# Mutating a minibinder against S-adenosylmethionine decarboxylase

The target is S-adenosylmethionine decarboxylase from Actinomyces.

Target sequence: MQPASICSVGFRLSGAQRDTLDDLEAIERALRRVADAAALTPVASVHHRFQPQGISAVLVLAESHIAIHTWPEERTAHVTLTSCRDLPADTIVSVSRLLKGDLGAGTVVSGTVVV

Starting binder sequence: SIKRYKFDLGDEVVEVEYDKDKKKAYVYLNGKKYTLEVNNKGFEEKVARAAAEAIYLRELSRQ

Folding the sequences together gives this model.
Amino acid sequence: MQPASICSVGFRLSGAQRDTLDDLEAIERALRRVADAAALTPVASVHHRFQPQGISAVLVLAESHIAIHTWPEERTAHVTLTSCRDLPADTIVSVSRLLKGDLGAGTVVSGTVVV
Amino acid sequence: SIKRYKFDLGDEVVEVEYDKDKKKAYVYLNGKKYTLEVNNKGFEEKVARAAAEAIYLRELSRQ
């Protein structure tokens, strides 16, 4: 019996660029680069801008999603990537590097749940 | 035209009104209304669910 795998990876970004965390275009570009790196196909997107700042955005995939929540005032962001496919460790590393670079973060910490 | 959804999320029921013509999702949680912008390519229920989950998770993080 092969185990079923549903992979959910959370990323916490700290020390990120305040302006970037409130820049919807930068946020959307980062999410699409993550989807590309994970070989997942976006089908829709939705976002909310908080006052005075901060964005929550979701890139909707056919069977999953990538979500980001930003707090420019704390220079932090949380990203969740859920996939019905295994995410190789190399892919998780690549995604971490993309997010760190795109958001100008000082640190990225990730955690994976496989069920 | 407006479609309405209710999602059971972590013992909360989150209501969403999806206005296709205006490309907006209105999420109602804890007596507040959130207006989300949608890039509509179909998938209305998935988009509504994503909107509800995003707002729900964001509000949990404030606790």

All structures and changes in binding come from a computational model that scores predicted interfaces, not from measurements.

## Design 1

What happens when the starting binder takes N39->S in its fourth strand and A51->L in its helix?

Prediction: Affinity falls sharply in the calculation. S39 keeps the backbone pairing with target S45 and adds a hydrogen bond to that residue's backbone. L51 packs against target V46 and V58, where alanine only grazed V46.

However, the binder shifts on the target. Binder A50 moves from target V58 to H65, binder E53 reaches target I6 and H65, and binder Y34 and F43 lose target H48 and V43, respectively. The leucine may be too bulky for its space, but the two mutations cannot be judged separately here. The starting design remains the running best.

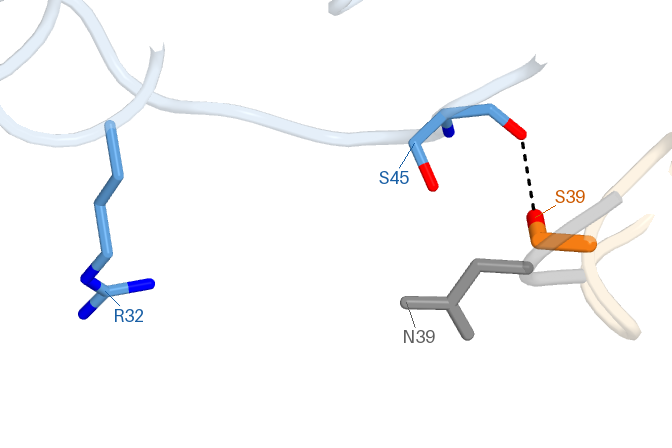
N39->S near target R32 and S45, with the old side chain in gray, the new one in orange and target residues in blue. Dashes in these pictures mark polar contacts in a single prediction; the text follows the consensus of the predictions, so the two can differ.

## Design 2

How does E37->H, in the binder's fourth strand, compare with the running best?

Prediction: The computed affinity is about the same. Like the glutamate, histidine pairs through its backbone with target H47 and packs against it. Binder N39 also gains a hydrogen bond to target S45. Pairing between strands uses main-chain atoms, which may be why losing the negative charge matters so little. E37 stays.

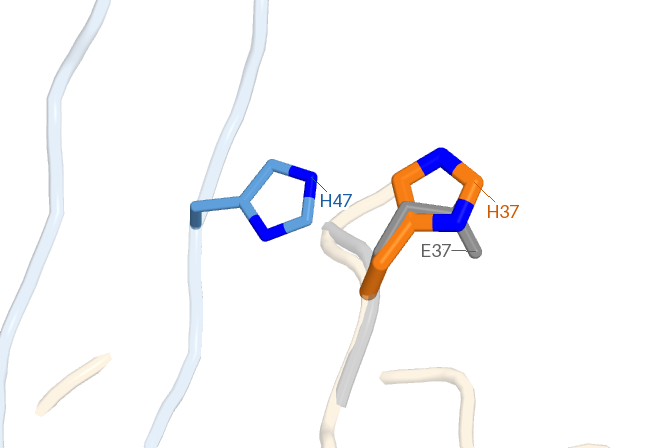
E37->H beside target H47.

## Design 3

What does V38->A do, one position further along the same strand?

Prediction: Predicted affinity is essentially unchanged. Alanine still packs against target V46, so the two extra methyl groups of valine appear dispensable here. The running best stays as it is.

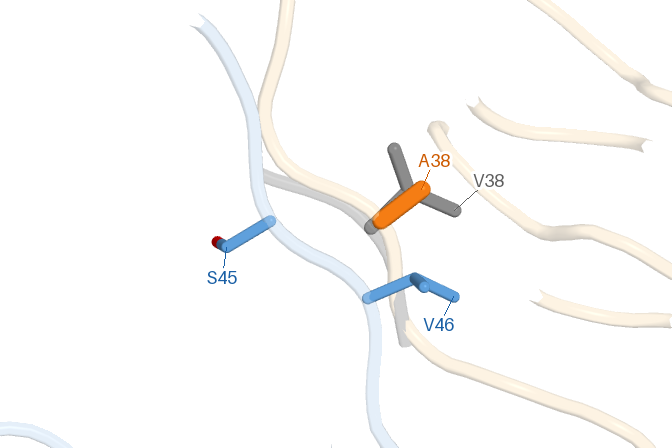
V38->A near target S45 and V46.

## Design 4

How does the binder fare with N39->I in its fourth strand?

Prediction: It is a poorer predicted binder. Isoleucine keeps the backbone pairing with target S45, so the contacts do not explain the decline. One possibility is that a branched, hydrophobic side chain suits this spot beside a serine less well than a polar amide does. N39 is retained.

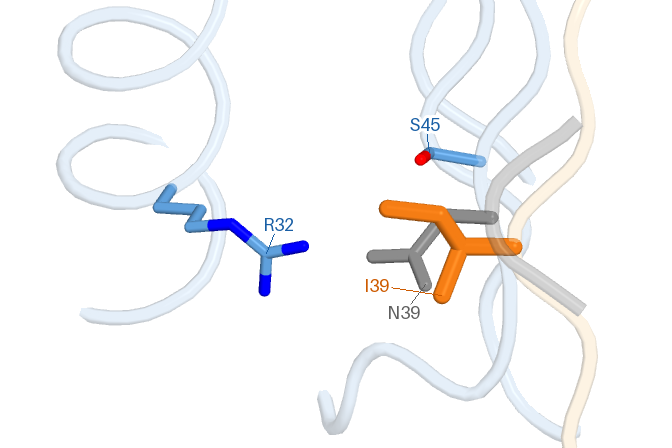
N39->I near target R32 and S45.

## Design 5

What is the effect of combining L36->F and V38->A, both in the binder's fourth strand?

Prediction: Predicted affinity rises. F36 packs against target V46, H47 and H48, just as leucine did, while A38 only brushes target S45 and V46. In the helix, binder V47 gains contact with target V46, and binder I55 loses target H48.

V38->A alone made no real difference in design 3, which points to the phenylalanine, either by itself or together with the smaller neighbor. Its broad ring may cover this stretch of target strand more fully than leucine can. Both mutations are carried forward in the new running best.

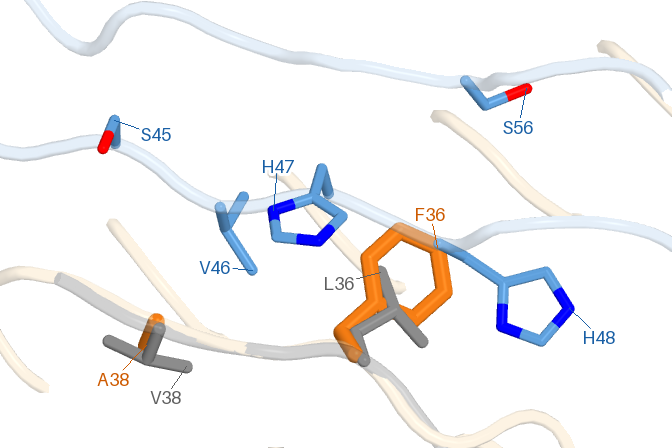
L36->F and V38->A with target S45, V46, H47, H48 and S56.

## Design 6

Where does K46->P, in the binder's helix, leave the design?

Prediction: The mutation is disfavored by the calculation. Lysine packs against target V60 and donates a hydrogen bond to the backbone of target A62. Proline loses that bond and hardly reaches V60. It also lacks the backbone NH used in helical hydrogen bonding, so lost reach and a disturbed helix could both contribute. K46 stays.

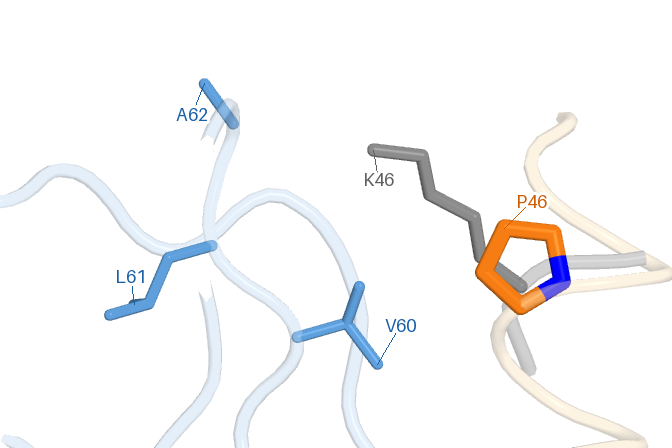
K46->P near target V60, L61 and A62.

## Design 7

What follows from reversing a charge with E12->K in the binder's second strand?

Prediction: Predicted affinity is lower. Neither side chain has a stable contact with the target, and the only difference at the interface is that binder N40 now packs against target A44. The contacts leave this result unexplained, though an effect on the binder's fold or overall charge is conceivable. The running best keeps E12.

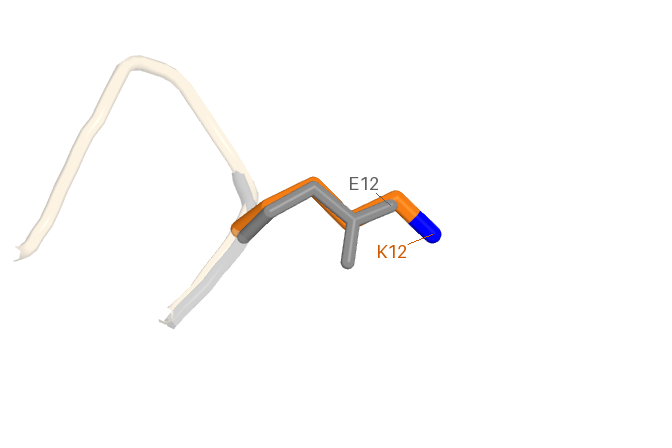
E12->K, with no target residue near enough to be drawn.

## Design 8

How do F36->Q in the binder's fourth strand and E53->Q in its helix perform together?

Prediction: The pair is far inferior by the score. In the running best, F36 lies against target V46, H47 and H48, while E53 only skims target H65. With both replaced, the model cannot place the binder with confidence, so there are no new contacts to interpret. Exchanging a well-packed ring for a polar amide is a plausible cause, but neither mutation is tested alone. Both are dropped.

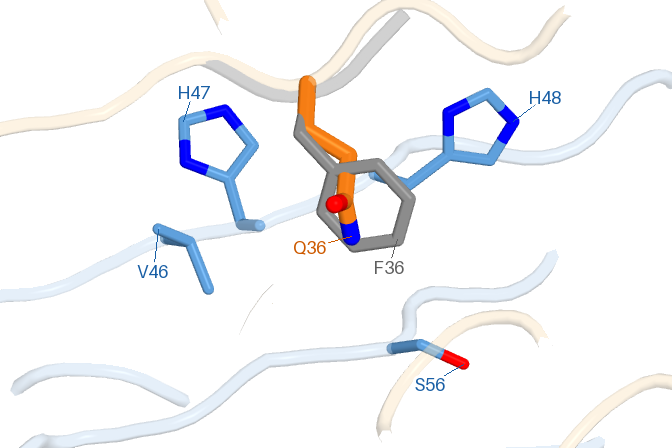
F36->Q with target V46, H47, H48 and S56.

## Design 9

What comes of A25->V in the binder's third strand, together with F43->D in the loop before its helix?

Prediction: This design is a poorer predicted binder. Position 25 has no lasting target contact as either residue. Binder F43 packs against target V43, and aspartate gives up that contact. Nearby, binder N40 meets target A44 and binder K41 pairs through its backbone with target V43, while binder V47 loses target V46.

The lost hydrophobic packing could account for the decline, although this design cannot exclude an effect of V25 on the fold. The running best is unchanged.

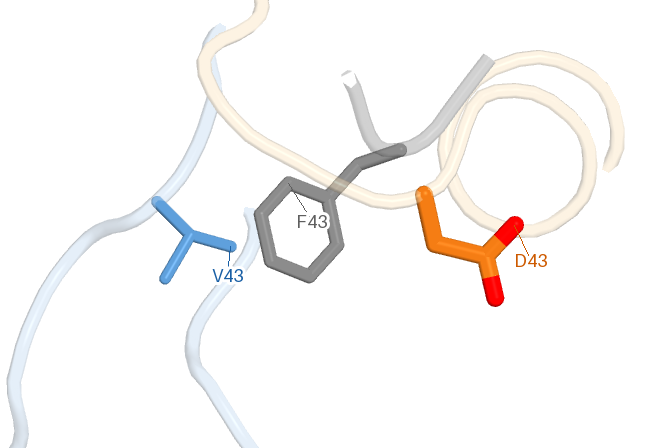
F43->D beside target V43.

## Design 10

What if the binder's fourth strand carries both F36->Q and N39->T?

Prediction: Predicted affinity falls steeply. The running best has F36 packed against target V46, H47 and H48, and N39 paired with target S45, but this design yields no reliable binding arrangement. Designs 8 and 10 share F36->Q and end the same way, which suggests that position 36 needs a hydrophobic side chain. The threonine may contribute too, since N39->I is unfavorable by itself. Neither mutation is kept.

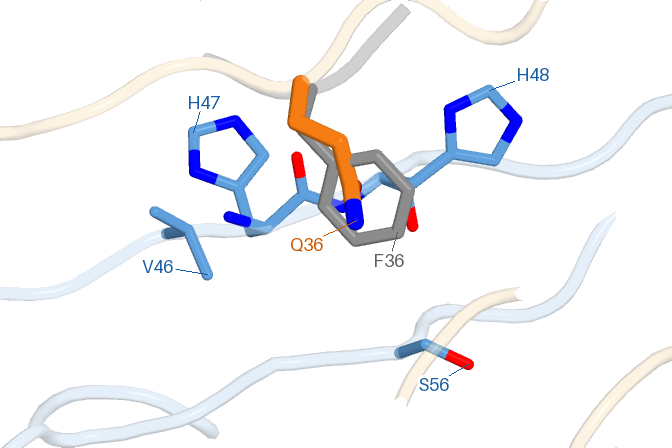
F36->Q near target V46, H47, H48 and S56.

## Design 11

How does the calculation treat L57->E, late in the binder's helix?

Prediction: Predicted affinity is higher. Leucine makes only slight contact with target H69, whereas glutamate both packs against it and forms a hydrogen bond with it. Binder R58 also picks up packing against target H69, and binder I55 loses target F50.

A carboxylate is a good acceptor for a histidine NH, so the gain probably comes from giving H69 a polar partner. This design becomes the running best, adding L57->E to L36->F and V38->A.

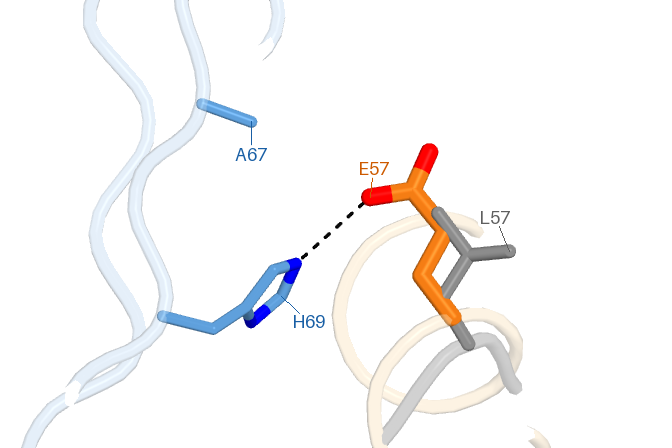
L57->E near target A67 and H69.

## Design 12

What difference does E53->I make in the binder's helix?

Prediction: The design is about level with the running best by the score. Isoleucine, like glutamate, only grazes target H65. With so little contact, the position seems indifferent to this swap of a charged side chain for a hydrophobic one. E53 is retained.

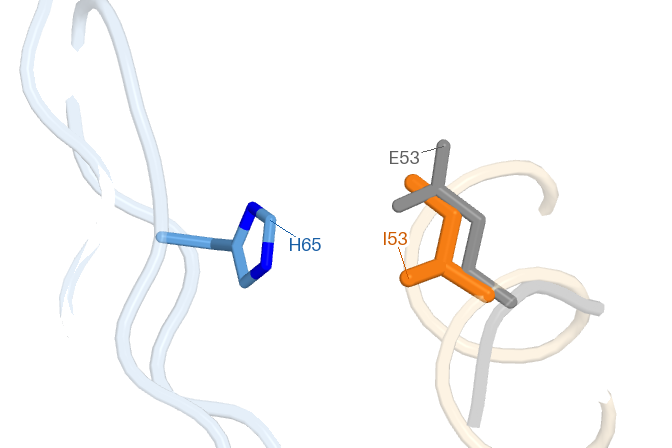
E53->I beside target H65.

## Design 13

What is the result of S61->L, near the binder's C terminus?

Prediction: Predicted affinity holds steady. Serine packs against target W71, and the larger leucine extends the contact to target H69 and H78. Touching more residues does not necessarily improve a design, and these contacts may be too peripheral to count for much. The running best keeps S61.

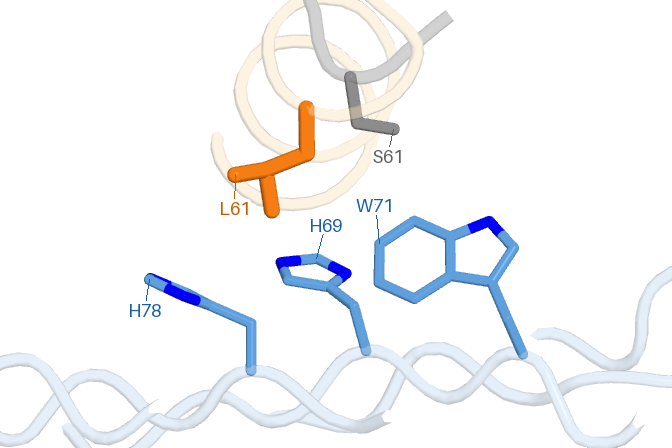
S61->L with target H69, W71 and H78.

## Design 14

How does R4->K in the binder's first strand affect the design?

Prediction: The calculation shows no clear preference. Neither residue makes a persistent contact with the target, and both are positively charged, which is consistent with a neutral result. R4 stays.

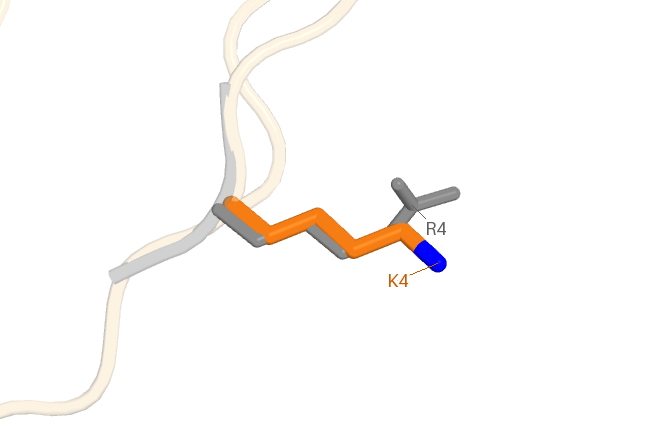
R4->K, with no target residue within drawing range.

## Design 15

What does F43->D do by itself in the loop before the binder's helix?

Prediction: Predicted affinity falls. As in design 9, aspartate loses the phenylalanine's packing against target V43, and binder N40 gains contact with target A44. This time there is no second mutation, so F43->D is enough to cause a decline. A short, charged side chain is probably a poor substitute for a ring that covers a valine. F43 is kept.

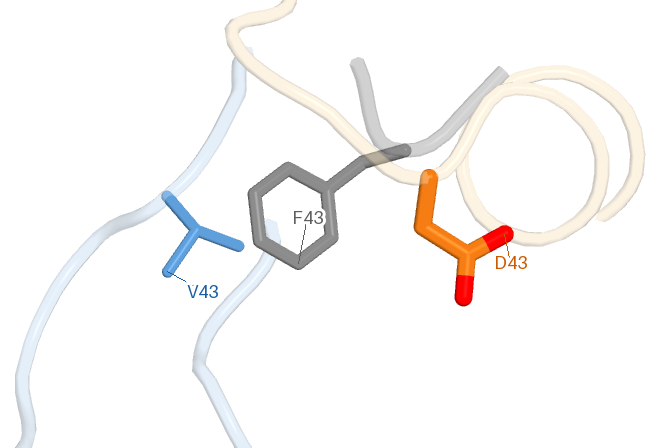
F43->D next to target V43.

## Design 16

What happens with N30->E, in the loop leading into the binder's fourth strand?

Prediction: This is an equally good predicted binder, or nearly so. Neither asparagine nor glutamate engages the target consistently, and the added charge appears to be tolerated here. The running best is unchanged.

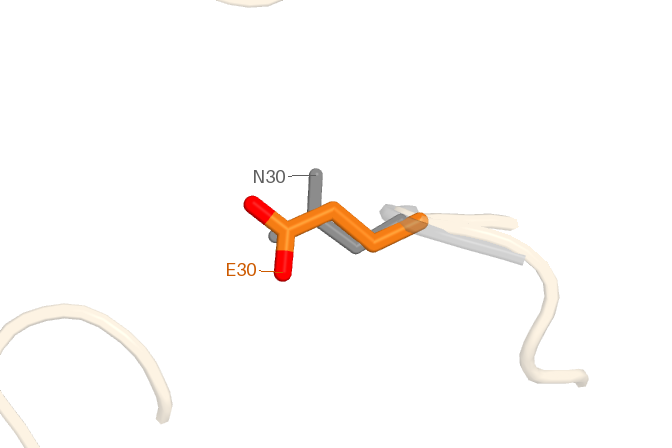
N30->E, with no target residue close enough to show.

## The best design and what the target wants

Design 11 is the best overall, carrying L36->F, V38->A and L57->E. Its predicted affinity is much higher than that of the starting binder, and its interface is modelled with confidence.

Final binder sequence: SIKRYKFDLGDEVVEVEYDKDKKKAYVYLNGKKYTFEANNKGFEEKVARAAAEAIYERELSRQ

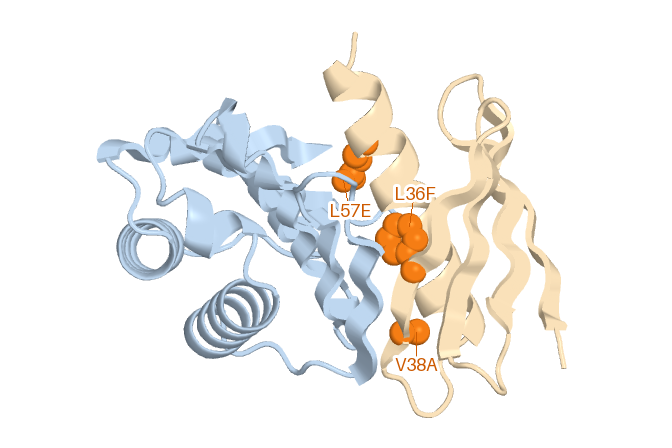
The whole final complex, with the target in pale blue, the binder in pale orange and the side chains that differ from the start as orange spheres.

The predictions favor a binder that lays a strand alongside target S45 to H48. Binder T35, E37 and N39 supply the backbone hydrogen bonds, and binder Y34 packs against target H48 and F50. Position 36 does best with an aromatic ring against target V46, H47 and H48, at least when alanine occupies position 38. Position 37 accepts glutamate or histidine, while position 39 prefers asparagine to isoleucine.

Beyond the strand, the calculation favors hydrophobic F43 against target V43, the long K46 side chain reaching target V60, and a hydrogen bond acceptor, E57, for target H69. Binder V47 and A50 pack against target V46 and V58, respectively. Binder R58, never mutated here, packs against target F50, H69 and W71 and forms hydrogen bonds with target S56 and the backbones of target I55 and T70. Binder positions 4, 30, 53 and 61 tolerate the substitutions tried.

The predictions argue against aspartate at binder position 43, proline at 46, isoleucine at 39 and, for unclear reasons, lysine at 12. Glutamine at 36 and leucine at 51 also look best avoided, although each appears only alongside another mutation.